# Tuning a nanobody against a carrier domain-containing protein

Our target, a carrier domain-containing protein: MTERDTALPAIDPALRERMVEGICALLPHVLKREVTGATADTTLMEALGMSSTSGLELILELEERLDLEISVEELGRDDFGTVGTLADYVAGNLLPEA

Our binder, the starting nanobody: QVQLQESGGGLVQAGGSLRLSCTASGRISSRFVFGWFRQAPGKEREFVATVLPSGSFTDYADSVKGRFTISRDNAKNTVYLQMNSLKPEDTAVYYCAAVDVREYVSSGRFDYWGQGTQVTVSS

A model of the two together, with the target as the first chain:
């Protein structure tokens, strides 16, 4: 069984962890500064000052680096709560491989 | 290969309201950012509003904040601009615009434009 054959109704913890790691790795690039100590609990807008545009850039960079396609049609403001909530969004909104 | 068609323009008295629509056709992407721009006679085209793909994120020029609302109906490929408390200064040709999110993030420029609809606000 491969991930491309399965739509997950709940978030796989391993997939979520990979998304958290990817998001944290991309934060310095997207925010144009050093970011240290980011975890799943780090608030994106409050603690890091992320805008909706830089959040969208983060998702697009994550797609490119992880070779994924992520739906942005359902993206809401609450999905930019913490690194963890964004990871949940991304993991739950992967598009099937074409 | 994307066509945008504005409608809803016209003559309205100051203080009135008007709703513009923009219907997109052709190779429509769920990843398009849409915007409204306007150009008054003798002036440069100026930004009015944008809406990101989900409809949850919008932005406005300071001159229209609180009076104008952009929205989108992705099922109908239609973008709206609700214009309330209109002023003579809002008189312009209003243009709908669209761009893919990746290009939007990198440059902020819009690739696809409608032909415009005239809005005239009389005093």

The site is a hydrophobic patch around the target's L56, L60, V72, L75 and F80, bordered by glutamates such as E57, E63, E64 and E73. The nanobody's CDR1 begins near E63 and E73, its CDR2 along the stretch from V72 to F80, and its CDR3 over the helix carrying L56 and L60. Numbering is sequential along each chain, without an antibody scheme.

Every structure and binding effect you will meet is computed, not measured, and may be mistaken. Each mutant is built on the best design so far, which we call the incumbent.

## 1. L52V, S56T and F57V

We begin in CDR2. The binder's L52 grazes the target's S52 and L56, its S56 grazes L75 to R77, and its F57 rests against the target's S52, L75, G76, R77 and F80.

These replacements are expected to weaken the complex. The mutant cannot be placed reliably. Valine may be too small to cover the ring's footprint, but we cannot separate the three changes.

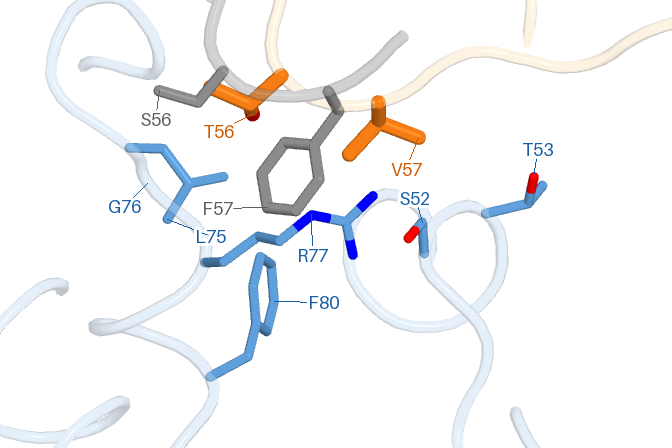
F57V and S56T near the target's S52, R77 and F80, with old side chains gray, new ones orange and target residues blue. Each close-up shows one of several predicted models, with close polar atoms joined by dashes; only those that persist from model to model count as bonds in the text.

## 2. S30N and R31W

In CDR1, S30 hydrogen-bonds to the target's E73, and R31 forms a salt bridge with its E63.

Modelled with the target, this mutant is seemingly a weaker binder, and no dependable pose emerges. Tryptophan cannot supply arginine's positive charge, a plausible cost, although S30N may contribute.

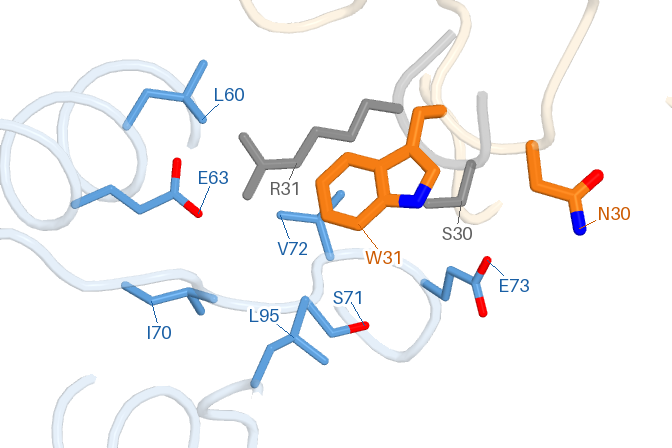
R31W and S30N beside the target's E63, I70 and E73.

## 3. S56Q

Back in CDR2, the binder's S56 only brushes the target's L75, G76 and R77.

Introduced alone, S56Q produces a predicted gain in binding. Glutamine settles against the target's G76, probably because its longer polar side chain reaches a loop backbone that serine hardly can. This becomes our incumbent.

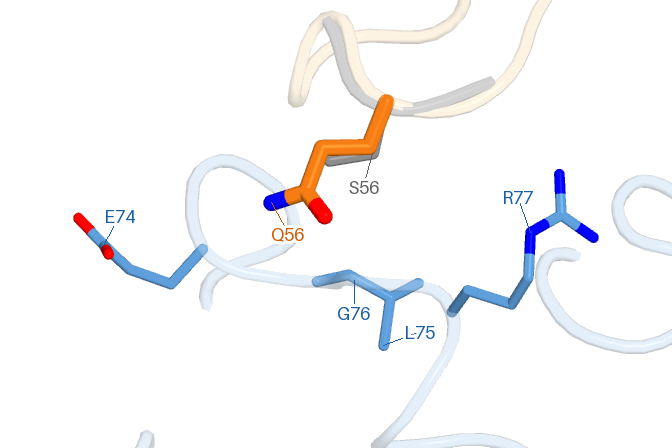
S56Q beside the target's L75, G76 and R77.

## 4. V105R

The binder's V105, in CDR3, sits against the target's L56, E57 and L60.

V105R weakens predicted binding. Arginine keeps L60 and makes a salt bridge to the target's E61, but the pose shifts. Despite fresh contacts elsewhere, the binder's R31 loses its bridge to E63, P53 leaves V72, and S54 stops resting against E73. In this setting, the new charge pair apparently does not repay the disruption.

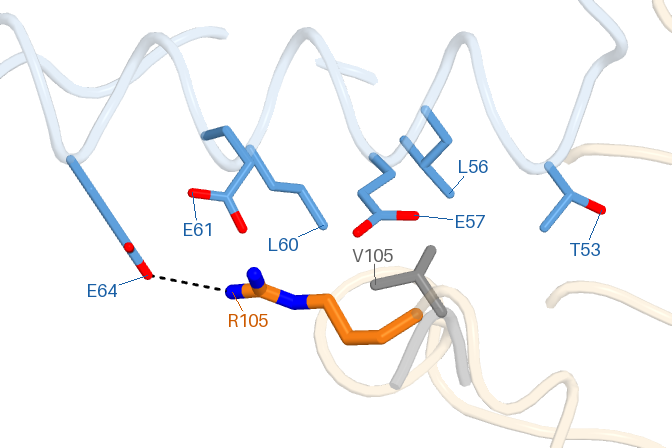
V105R with the target's L56, E57, L60 and E61.

## 5. S54R and V105T

S54, in CDR2, lies along the target's E73 to L75 and hydrogen-bonds to the L75 backbone. The binder's V105 covers the target's L56, E57 and L60.

Following these replacements, the modelled complex is far less stable, with no trustworthy geometry. Arginine may crowd the loop despite the acids nearby, or threonine's hydroxyl may sit badly against the leucines.

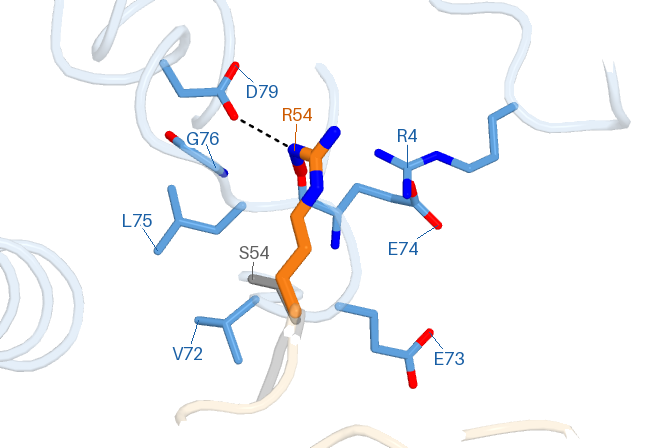
S54R near the target's E73, E74 and L75.

## 6. R31T, L52R and V105L

In the incumbent, R31 pairs with the target's E63 and bonds to its I70 backbone. The binder's L52 leans on the target's S52 and L56, and V105 on L56, E57 and L60.

We expect this combination to weaken the complex greatly. Its placement is uncertain. Removing a salt bridge and putting a charge against a leucine could each be costly, so we learn little about V105L itself.

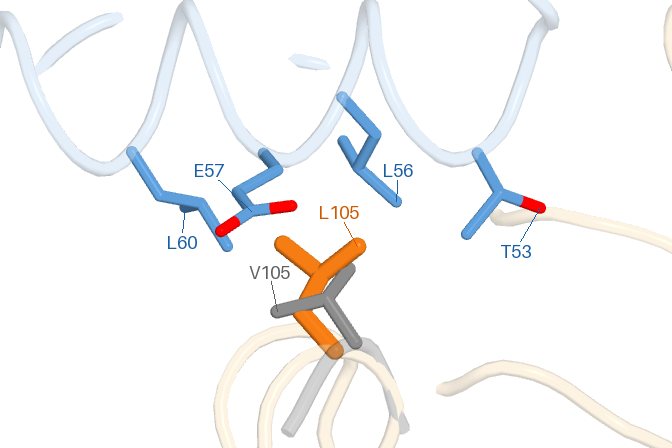
V105L near the target's L56, E57 and L60, with the mutant laid onto the earlier design's pose.

## 7. S30I, P53W and V105R

Here all three loops change. The binder's S30 now just skims the target's E73, P53 touches V72, and V105 meets L56, E57 and L60.

In the model, this mutant looks a much weaker binder and finds no convincing pose. Every replacement adds bulk, which may be hard to accommodate together, but we have no contacts to tell us.

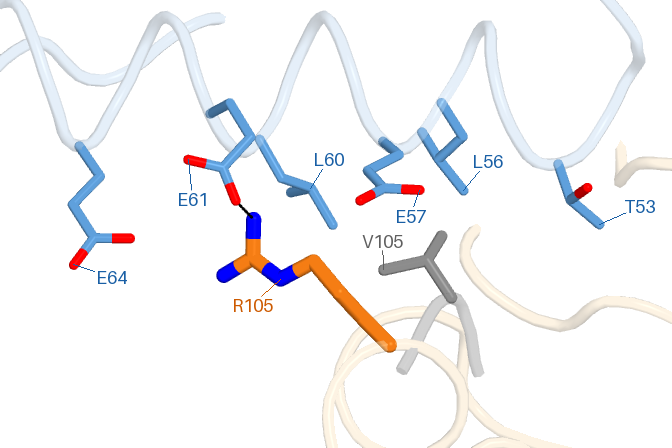
V105R among the target's L56, E57, E61 and E64.

## 8. L52R, V101A and Y104H

The binder's L52 contacts the target's S52 and L56. In CDR3, V101 covers the target's L56 and L60, while Y104 barely reaches its T53.

Placed in the incumbent, these replacements produce a large predicted loss, and the binding mode is unresolved. Arginine and alanine both plausibly strip hydrophobic cover from the target's L56, though neither is tested alone.

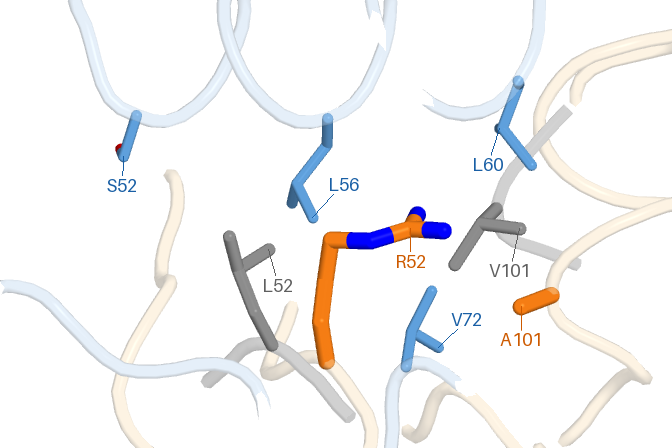
L52R and V101A around the target's S52, L56 and L60.

## 9. L52N, Y104F and V105I

The binder's L52 and V105 share the target's L56, and Y104 has only a glancing contact with the target's T53.

The set sharply weakens computed binding, leaving no reliable pose. The CDR3 changes look conservative, so we might suspect polar asparagine beside the target's leucine. Still, even isoleucine's extra carbon could matter in a snug space.

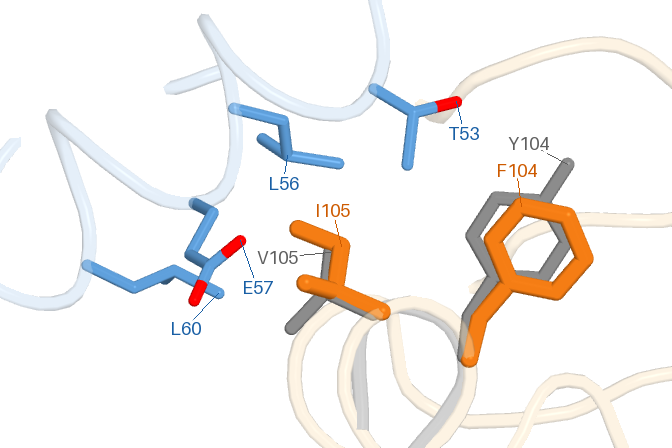
V105I and Y104F near the target's T53, L56 and L60, with the mutant laid onto the earlier design's pose.

## 10. P53W

The binder's P53, a small, rigid residue in CDR2, touches the target's V72.

After P53W, the complex is predicted to be far less stable. Yet tryptophan reaches the target's L56, I59, V72 and L75, and the binder's R31 picks up V72. Meanwhile, the binder's L52 loses the target's S52, and S54 no longer rests against L75. The ring may displace its neighbours, but these contacts hardly explain so large a loss.

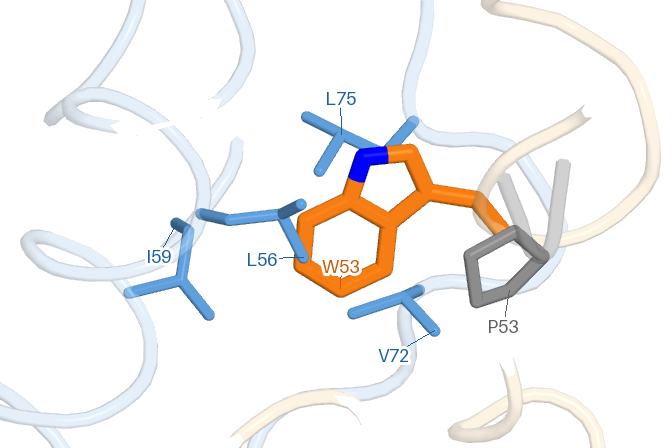
P53W among the target's L56, I59, V72 and L75.

## 11. R31K, L52N and R102Y

The binder's R31 engages the target's E63 and I70 backbone, and L52 meets its S52 and L56. R102, in CDR3, lies across the target's L60 and forms salt bridges to E63 and E64.

The expected effect is a much weaker complex, and no clear pose survives. Tyrosine gives up a charge facing the acids, while lysine may not reproduce arginine's hydrogen bonds. L52N is also a suspect again.

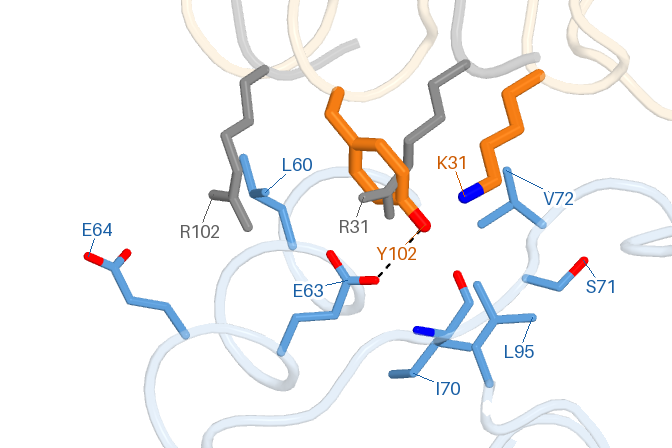
R102Y and R31K near the target's L60, E63, E64 and I70.

## 12. S30I and P53W

The binder's S30 skims the target's E73, and P53 touches the neighbouring V72.

This mutant is modelled as a stronger binder and becomes the incumbent. Isoleucine lies against the target's V72 and E73, and tryptophan against L56, V72 and L75, although the binder's S54 and F57 shed some contacts.

Compare mutant 10: adding S30I turns a large loss into a gain. Perhaps isoleucine helps seat the ring, which no longer reaches the target's I59. Mutant 7, meanwhile, differs from this design only by V105R, so that arginine is costly here too.

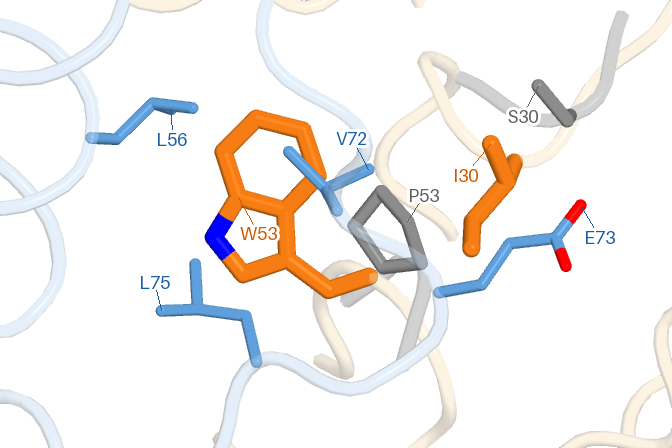
P53W and S30I around the target's L56, V72, E73 and L75.

## 13. G55D, V101M and V105R

G55, in CDR2, has no lasting target contact. The binder's V101 covers the target's L56 and L60, and V105 now touches L56 and E57.

Added to the incumbent, these replacements give a predicted gain, and we carry them all forward. Methionine keeps both leucines, while arginine lies along the target's E57 and L60 and forms salt bridges to E57, E61 and E64. The binder's W53 and Q56 gain hydrogen bonds to the backbone of the target's L75 and R77, respectively, though F57 leaves L75. D55 makes no steady contact.

Only G55D and V101M distinguish this from mutant 7, so one or both appear to make the arginine useful. Flexible methionine might ease the fit, or aspartate might reshape CDR2.

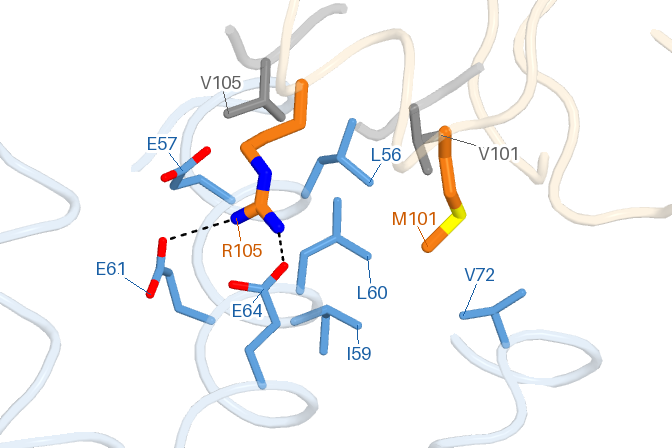
V105R and V101M against the target's L56, E57, L60, E61 and E64.

## 14. W53S, Q56F and R105V

The binder's W53 now spans the target's L56, V72, L75 and F80. Q56 rests on G76 and hydrogen-bonds with R77, and R105 pairs with the target's glutamates.

Together, the replacements weaken predicted binding. Serine scarcely reaches V72 and L75, and valine regains the target's L56 but forms no salt bridges. Phenylalanine finds the target's M45, S52, R77 and F80, while the binder's F57 trades G76 and R77 for the target's L56 and L75. The new packing apparently cannot offset the lost tryptophan and polar bonds.

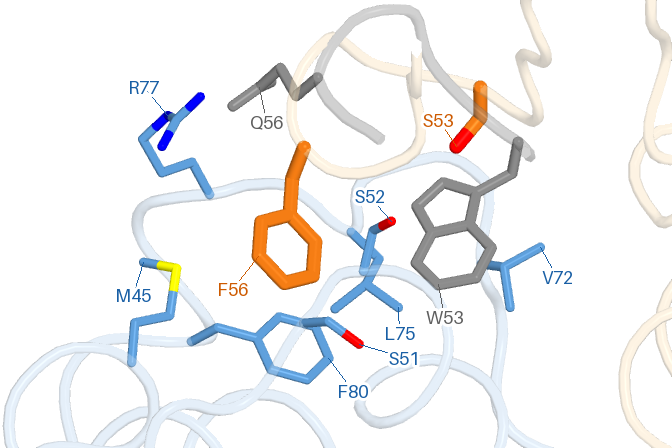
Q56F and W53S near the target's M45, V72, L75, R77 and F80.

## 15. L52F

The binder's L52 still leans on the target's S52 and L56.

With L52F, the modelled complex is about equally stable, so the incumbent stays. Phenylalanine keeps both contacts and adds the target's T53. The binder's T58 gains a backbone hydrogen bond to the target's S52, but R105 loses its bridge to E57. These changes may simply cancel.

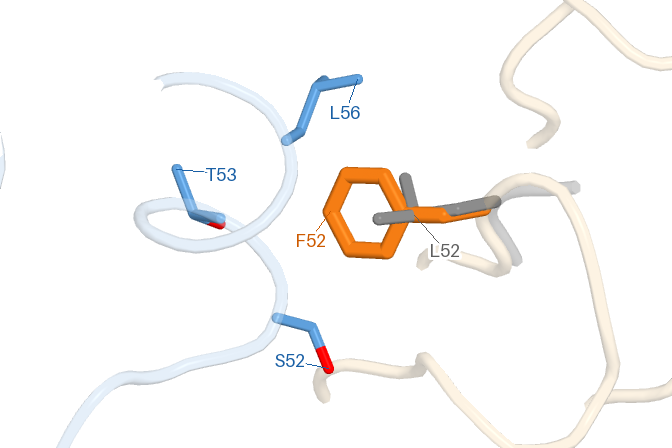
L52F beside the target's S52, T53 and L56.

## 16. W53Y, F57S and R105W

The binder's W53 covers the hydrophobic patch and bonds to the target's L75 backbone. F57 touches the target's S52, G76, R77 and F80, and R105 engages E57, E61 and E64.

This trio is expected to weaken the complex severely, and it yields no credible pose. Less aromatic surface in CDR2 and a missing charge in CDR3 could both contribute.

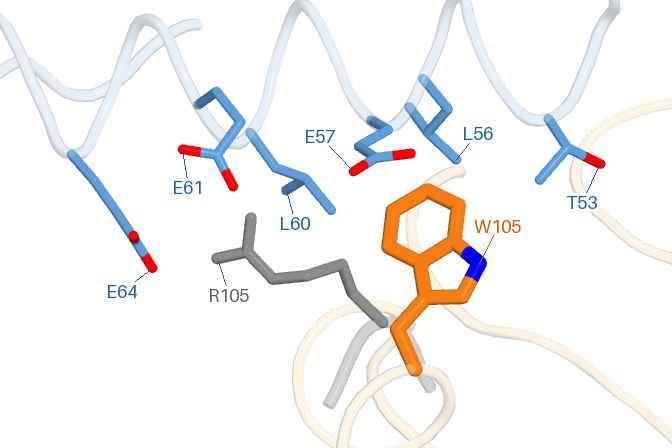
R105W near the target's E57, L60, E61 and E64.

## 17. F57R, Y104F and R105H

The binder's F57 lies against the target's S52, G76, R77 and F80. Y104 now rests on the target's L56, and R105 faces the glutamates.

The modelled mutant appears a far weaker binder, with its position unresolved. Arginine may be repelled by the target's R77, and histidine, shorter and mostly neutral, probably cannot sustain the salt bridges. The effect of Y104F remains unknown.

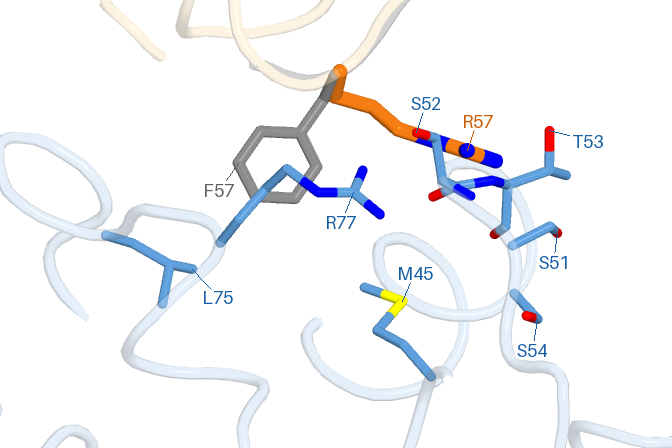
F57R near the target's S52, L75 and R77, with the mutant laid onto the earlier design's pose.

## What this target wants

Our best design is mutant 13, carrying S30I, P53W, G55D, S56Q, V101M and V105R. Its predicted binding is far better than the start's, and its interface is modelled with confidence.

Its sequence: QVQLQESGGGLVQAGGSLRLSCTASGRISIRFVFGWFRQAPGKEREFVATVLWSDQFTDYADSVKGRFTISRDNAKNTVYLQMNSLKPEDTAVYYCAAVDMREYRSSGRFDYWGQGTQVTVSS

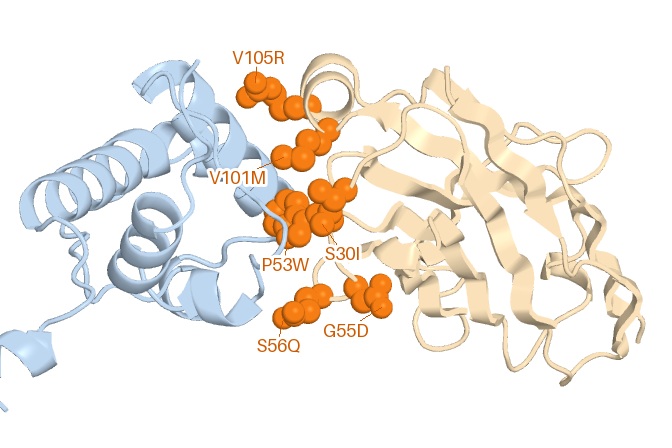
The whole final complex, with the target pale blue, the binder pale orange and side chains that differ from the start as orange spheres.

The predictions favor hydrophobic cover for the target's L56, L60, V72, L75 and F80. The binder supplies it with W53, partnered by I30, along with F57, M101, Y104 and leucine or phenylalanine at 52. At the binder's position 56, they favor glutamine, a long polar residue beside the target's G76 and R77.

Along the acidic rim, they favor arginines: the binder's R31 and R102 facing the target's E63, and R105 facing E57, E61 and E64.

They discourage polar residues at the binder's 52, giving up its ring at 57, and replacing R31 or R102, though that evidence comes entirely from combined changes. Above all, avoid transplanting a large residue without its partners. Here W53 helps predicted binding only alongside I30, and R105 only once M101 and D55 join it.